The target is a DUF6457 domain-containing protein from Actinomycetes, and the sequence here may be just one domain of it. Its site is a mostly helical, nonpolar surface with several charged side chains.

Target sequence: MGGVLDDWTRQVVDELDLDPAVLDQRLVLDVAREVAHGVTRPAAPLGTFLLGVMVGRGAPLPEAAAQLAKLAEEWRNRGSGR

Starting design, a helical minibinder of 88 residues: SEEDFEEVDELLEGEEDADELKRLFVEVVKAAIKIAVNEPNGLKIAGTALYYFLLALLETGYISEDLKKKLGKKAIKKVKKAVKKAAQ

Predicted structure:
Amino acid sequence: MGGVLDDWTRQVVDELDLDPAVLDQRLVLDVAREVAHGVTRPAAPLGTFLLGVMVGRGAPLPEAAAQLAKLAEEWRNRGSGR
Amino acid sequence: SEEDFEEVDELLEGEEDADELKRLFVEVVKAAIKIAVNEPNGLKIAGTALYYFLLALLETGYISEDLKKKLGKKAIKKVKKAVKKAAQ
Repeated sequence: MGGVLDDWTRQVVDELDLDPAVLDQRLVLDVAREVAHGVTRPAAPLGTFLLGVMVGRGAPLPEAAAQLAKLAEEWRNRGSGR
Repeated sequence: SEEDFEEVDELLEGEEDADELKRLFVEVVKAAIKIAVNEPNGLKIAGTALYYFLLALLETGYISEDLKKKLGKKAIKKVKKAVKKAAQ
């Protein structure tokens, strides 16, 4: 677990009644790194915002994260590199 | 105007990537507001999206943990205010 959730995270969870399953920070951070490296650095926070929309609408986080990571890898492999 | 994010400029003062950060933050908060106001369960959806956005800003080096908390509070406040106004 690595310690206690920070105060802001705890506040967001409580105020917005977030599902504990969406709190798997490791999966989100892994996807963010893949998007930053596979697309561009600013794409990572935008891509993870969209991930959160998918998950908030009901998509399971592991599946949505894998989907986003695959899209970032496909973008990188097209040779545009930007 | 009511969409003025000038208080965000104050929070970002001195940040190396301030202009890019503001652009990202403004676009994401506008999108979050649209979702929160227009969708069933929209506040929860917007909150999840904002939570992940801020985690990614931290991971990719755009912000510190302290700035993440401050930006998070501003984002949630704006979204909740917009929802309250739309319910009038």

All structures and effects below come from a structural model and are plausible predictions, untested by experiment. Substitutions are always on the binder.

The K44L candidate, set against the starting design, is predicted to be an equivalent binder. On the binder's third helix, K44 only grazes target L16, D17 and L18. Leucine rests against both target leucines, a reasonable chemical match that brings no evident gain.

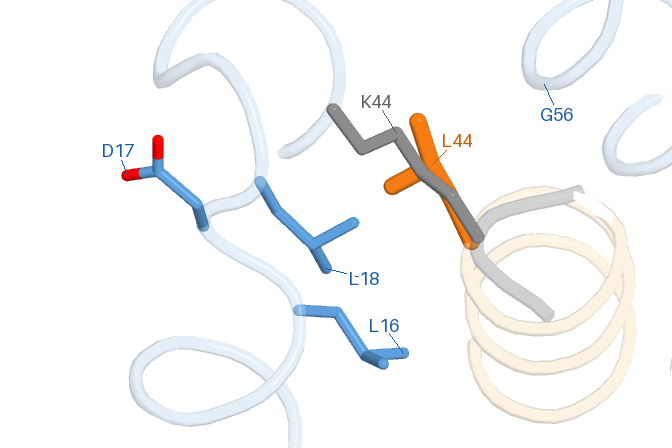
K44L beside target L16, D17, L18 and G56, with the old side chain gray, the new one orange and target residues blue. Each close-up shows one of several predicted models, with close polar atoms joined by dashes; the discussion ignores those that don't recur across predictions.

Candidate A32F with L54I has lower predicted affinity than the starting design. Binder position 32, on the second helix, still meets target F49, and position 54, on the third, still meets target W8. Further away, binder E65, K68 and K69 leave target D6, breaking the K68 salt bridge. The added bulk or branching may shift the helices, but neither substitution is isolated.

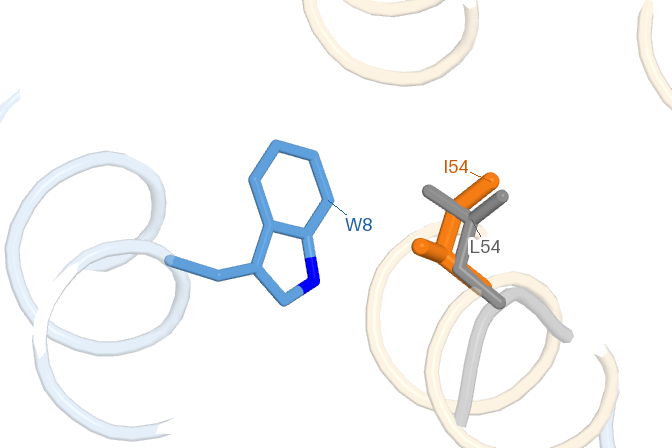
L54I beside target W8.

Y52I with F53V makes predicted binding much weaker than in the starting design. Binder Y52, midway along the third helix, lies among target V22, V28, T48, L51, G52, V55 and L61 and hydrogen bonds to the backbone of target V22. Isoleucine keeps only target V28, T48 and G52 and loses the hydrogen bonding. Binder V53 retains the phenylalanine's partners, target P45 and F49. The underfilled tyrosine pocket seems the likelier cause, though both side chains shrink.

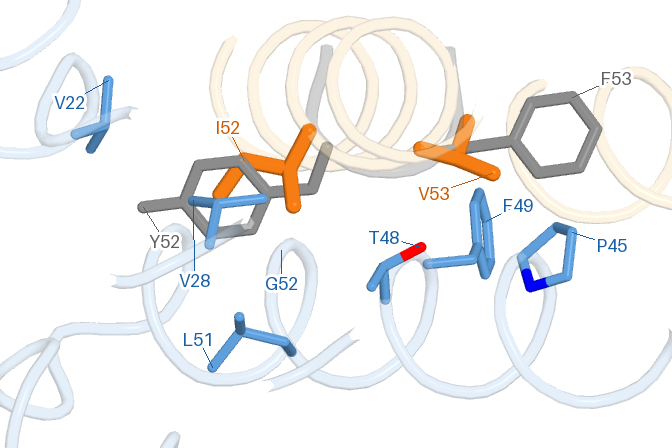
Y52I and F53V with target V22, V28, P45, T48, F49, L51 and G52.

The Y51M and K69V candidate, set against the starting design, is predicted to be a stronger binder. On the third helix, methionine gives up the tyrosine's hydrogen bond to target Q25 and its contact with W8, keeps target T9 and L23, and reaches V12 and V13. On the fourth helix, binder K69 lies against target D6, whereas valine nestles against target V4, L5 and W8.

Both substitutions bring nonpolar side chains to the target's first helix, which plausibly outweighs losing the salt bridge between binder D17 and target R41. The pair is carried forward as the best design so far.

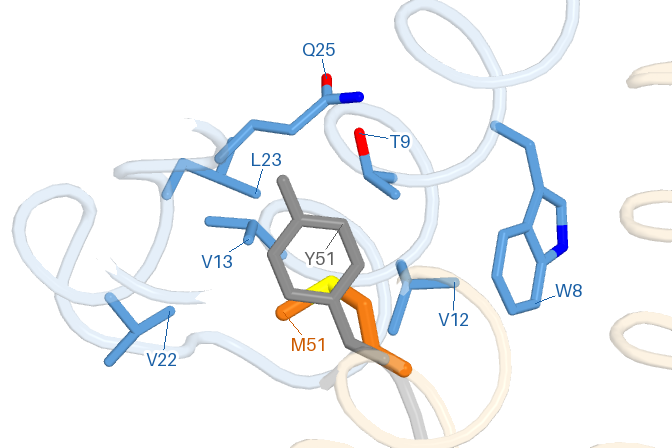
Y51M with target W8, T9, V12, V13, V22, L23 and Q25.

Candidate Y52R with L54R shows a large drop in modelled affinity relative to the best design so far. Binder R52 hydrogen bonds to the backbone of target A21 and touches V22, V28 and L61, but leaves target T48, L51, G52 and V55. Binder R54 stays on target W8 and adds a hydrogen bond to T9. These bonds probably cannot repay the lost ring packing and the cost of placing charges in nonpolar surroundings.

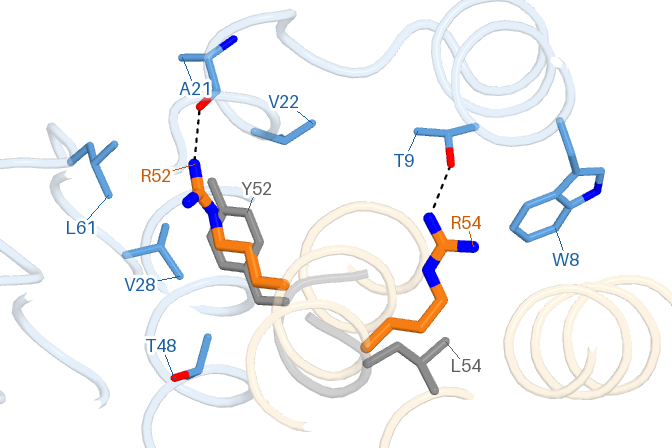
Y52R and L54R with target W8, T9, A21, V22, V28, T48 and L61.

Y52K with L54A makes predicted binding far weaker than in the best design so far. Lysine preserves the tyrosine's hydrogen bonds to target V22 and T48, yet packs only against target V28, T48 and G52. Binder A54 still touches target W8. The hydrogen bonds alone therefore seem insufficient without a ring to fill the pocket, although the smaller residue at 54 may contribute.

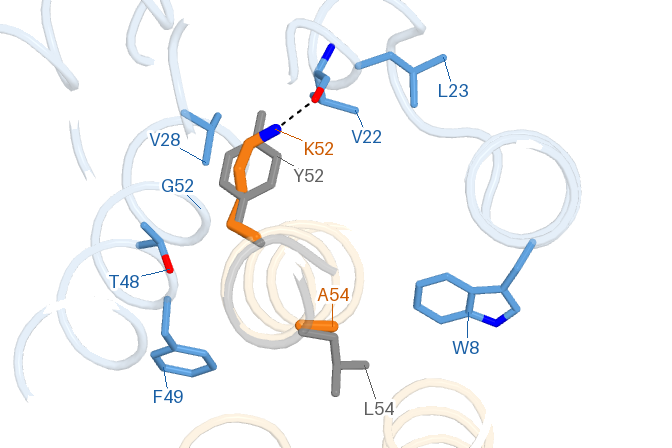
Y52K and L54A with target W8, V22, L23, V28, T48, F49 and G52.

The K68A candidate, set against the best design so far, is expected to be a stronger binder. On the fourth helix, binder K68 leans on target L5, which alanine hardly reaches. Elsewhere, target R41 regains its salt bridge with binder D17 and its contacts with binder G61 and Y62. Removing a long, charged side chain from beside a leucine may let the whole binder settle better. K68A joins the best design so far.

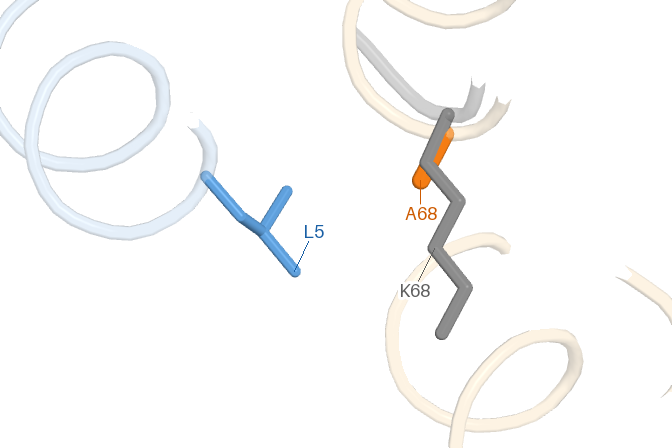
K68A beside target L5.

Candidate K44N with L55G has a predicted affinity matching the best design so far. Binder K44 now has a salt bridge with target D17 and a hydrogen bond to its backbone. Asparagine loses the charge pairing but bonds to the backbone of target L16 and D17. Glycine on the third helix gives up the leucine's packing against target L5, Q25, V28 and L29. The contacts do not explain why this costs so little, and neither substitution is kept.

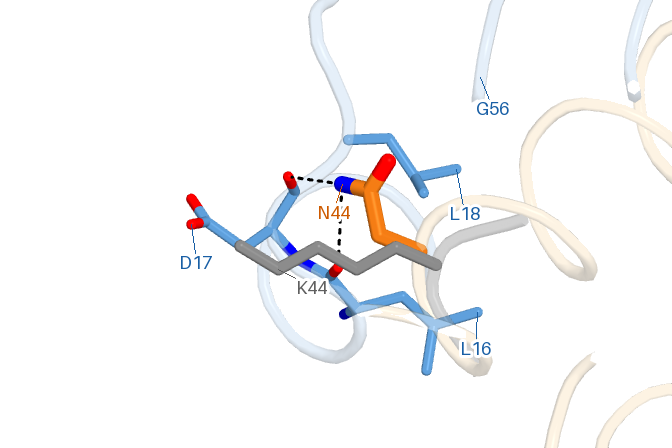
K44N with target L16, D17, L18 and G56.

A32V with T48I makes predicted binding about the same as in the best design so far. Binder V32 meets target F49, as alanine does. On the third helix, isoleucine adds target L18 and V22 to the threonine's partners, target G52 and V55. Meanwhile binder K44 lets go of target D17, so gain and loss may cancel. The pair is set aside.

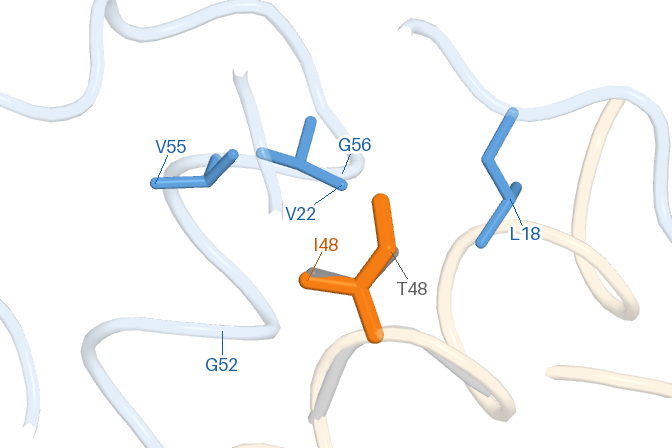
T48I with target L18, V22, G52, V55 and G56.

The V28A and A56G candidate, set against the best design so far, is predicted to be a stronger binder. On the second helix, binder A28 keeps the valine's contact with target F49. On the third, binder A56 presses on target P45 and T48, while glycine only brushes them and target A32. Binder I35 gains target F49, and binder E59 gains target A32.

Smaller residues may let the helices approach the target more closely, though the credit cannot be divided between them. Both are carried into the best design so far.

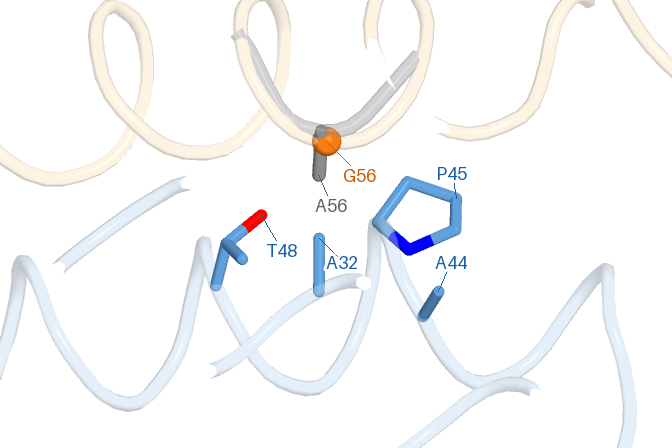
A56G with target A32, A44, P45 and T48.

Candidate E65K has a computed affinity level with the best design so far. On the fourth helix, glutamate and lysine both lie against target L5. The contact probably uses the side chain's nonpolar stem, leaving the sign of the charge unimportant. Binder E65 stays.

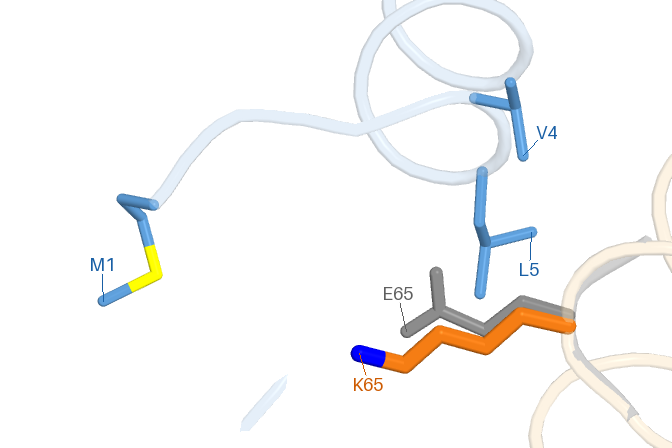
E65K with target M1, V4 and L5.

E7D with E65D makes no appreciable difference to predicted binding against the best design so far. Binder position 7, on the first helix, has no stable target contact in either form. The shorter D65 only skims target V4 and L5, suggesting that the glutamate's packing on L5 contributes little. Neither is kept.

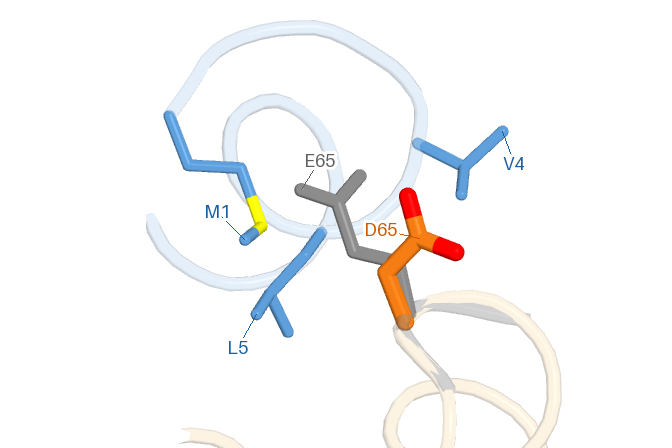
E65D with target M1, V4 and L5.

The A32T and E59D candidate, set against the best design so far, is predicted to be a weaker binder. Late in the third helix, binder E59 lies along target L29 and A32 and forms a salt bridge with target R33. Aspartate keeps only L29, apparently too short to reach the arginine. Binder T32 still meets target F49, but binder I35 loses it. Since the similarly sized valine is tolerated at 32 alongside T48I, the lost salt bridge or the threonine's polarity is a likelier cause than size at 32.

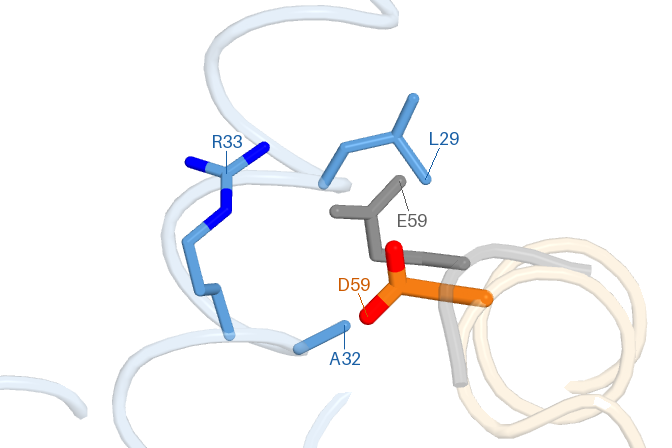
E59D with target L29, A32 and R33.

Candidate V69Q with I76V has reduced predicted affinity relative to the best design so far. Polar glutamine abandons target V4 and L5 and scarcely touches W8. Further along the fourth helix, binder I76 packs against target W8, while valine just grazes W8 and V12. Binder K73 also loses target W8, and binder M51 loses target V12. Together the substitutions appear to loosen the nonpolar cover over the target's first helix.

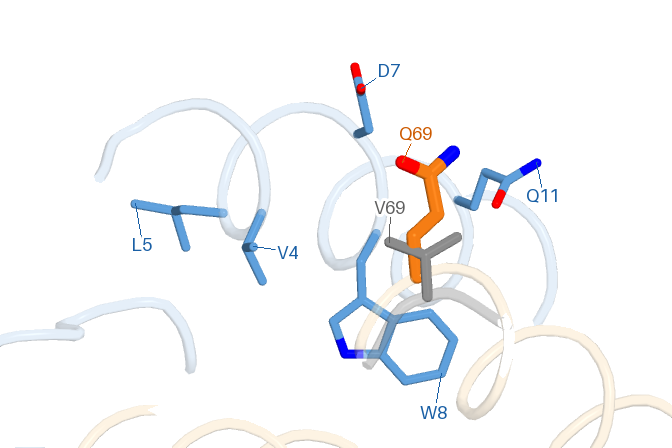
V69Q with target V4, L5, D7, W8 and Q11.

A32K with E59Y makes predicted binding much weaker than in the best design so far. The model cannot place this candidate reliably, so its contacts are unknown. Lysine would put a long, charged side chain beside target F49, and tyrosine cannot form the salt bridge with target R33, but both explanations are conjecture.

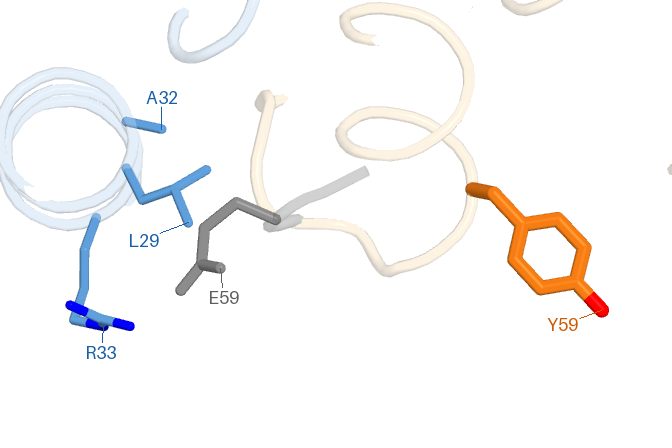
E59Y laid onto the earlier design's pose, with target L29, A32 and R33.

The E20Q candidate, set against the best design so far, is expected to be an equivalent binder. On the second helix, glutamate and glutamine both rest on target P42. They have similar shapes and proline offers no charge to pair with, which may explain the indifference. Binder E20 stays.

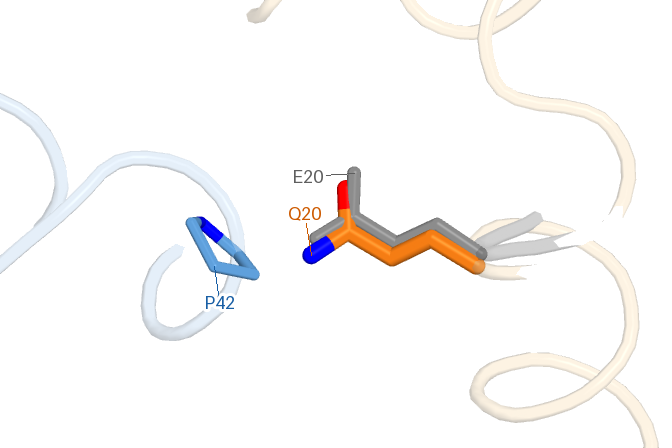
E20Q beside target P42.

The best design overall carries V28A, Y51M, A56G, K68A and K69V. It is predicted to bind far more strongly than the starting design, with a confidently modelled interface.

Final design: SEEDFEEVDELLEGEEDADELKRLFVEAVKAAIKIAVNEPNGLKIAGTALMYFLLGLLETGYISEDLAVKLGKKAIKKVKKAVKKAAQ

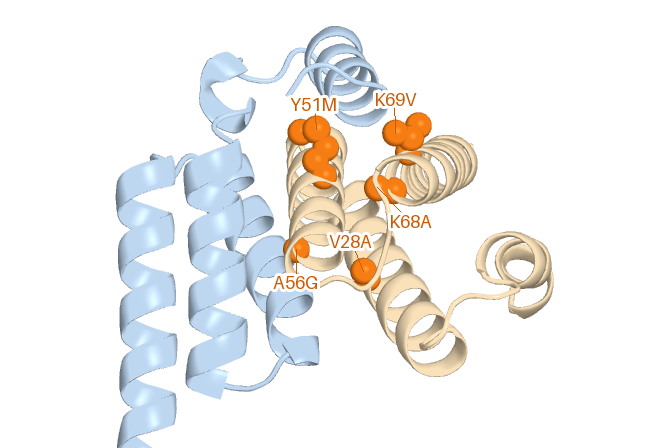
The final complex, with the target pale blue, the binder pale orange and side chains that differ from the start as orange spheres.

For this target, the predictions favor an interface built around the binder's third helix. Tyrosine at binder 52 fills the pocket between target V22, V28, T48 and V55 and hydrogen bonds to the backbone. Every candidate replacing it fares far worse, though each carries a second substitution. Target W8 and its neighbors appear to want nonpolar partners, supplied by binder M51, L54, V69 and I76. Small residues are favored at binder 68, near target L5, and jointly at 28 and 56, facing target F49 and P45. Glutamate at binder 59 has the length and charge to pair with target R33.

Binder positions 20, 44 and 65 tolerate the alternatives tried. The predictions argue against shortened or charged replacements at 52, bulky or polar residues at 32, losing the glutamate at 59, and thinning the nonpolar cover over target W8, with the caution that each of these rests on paired substitutions.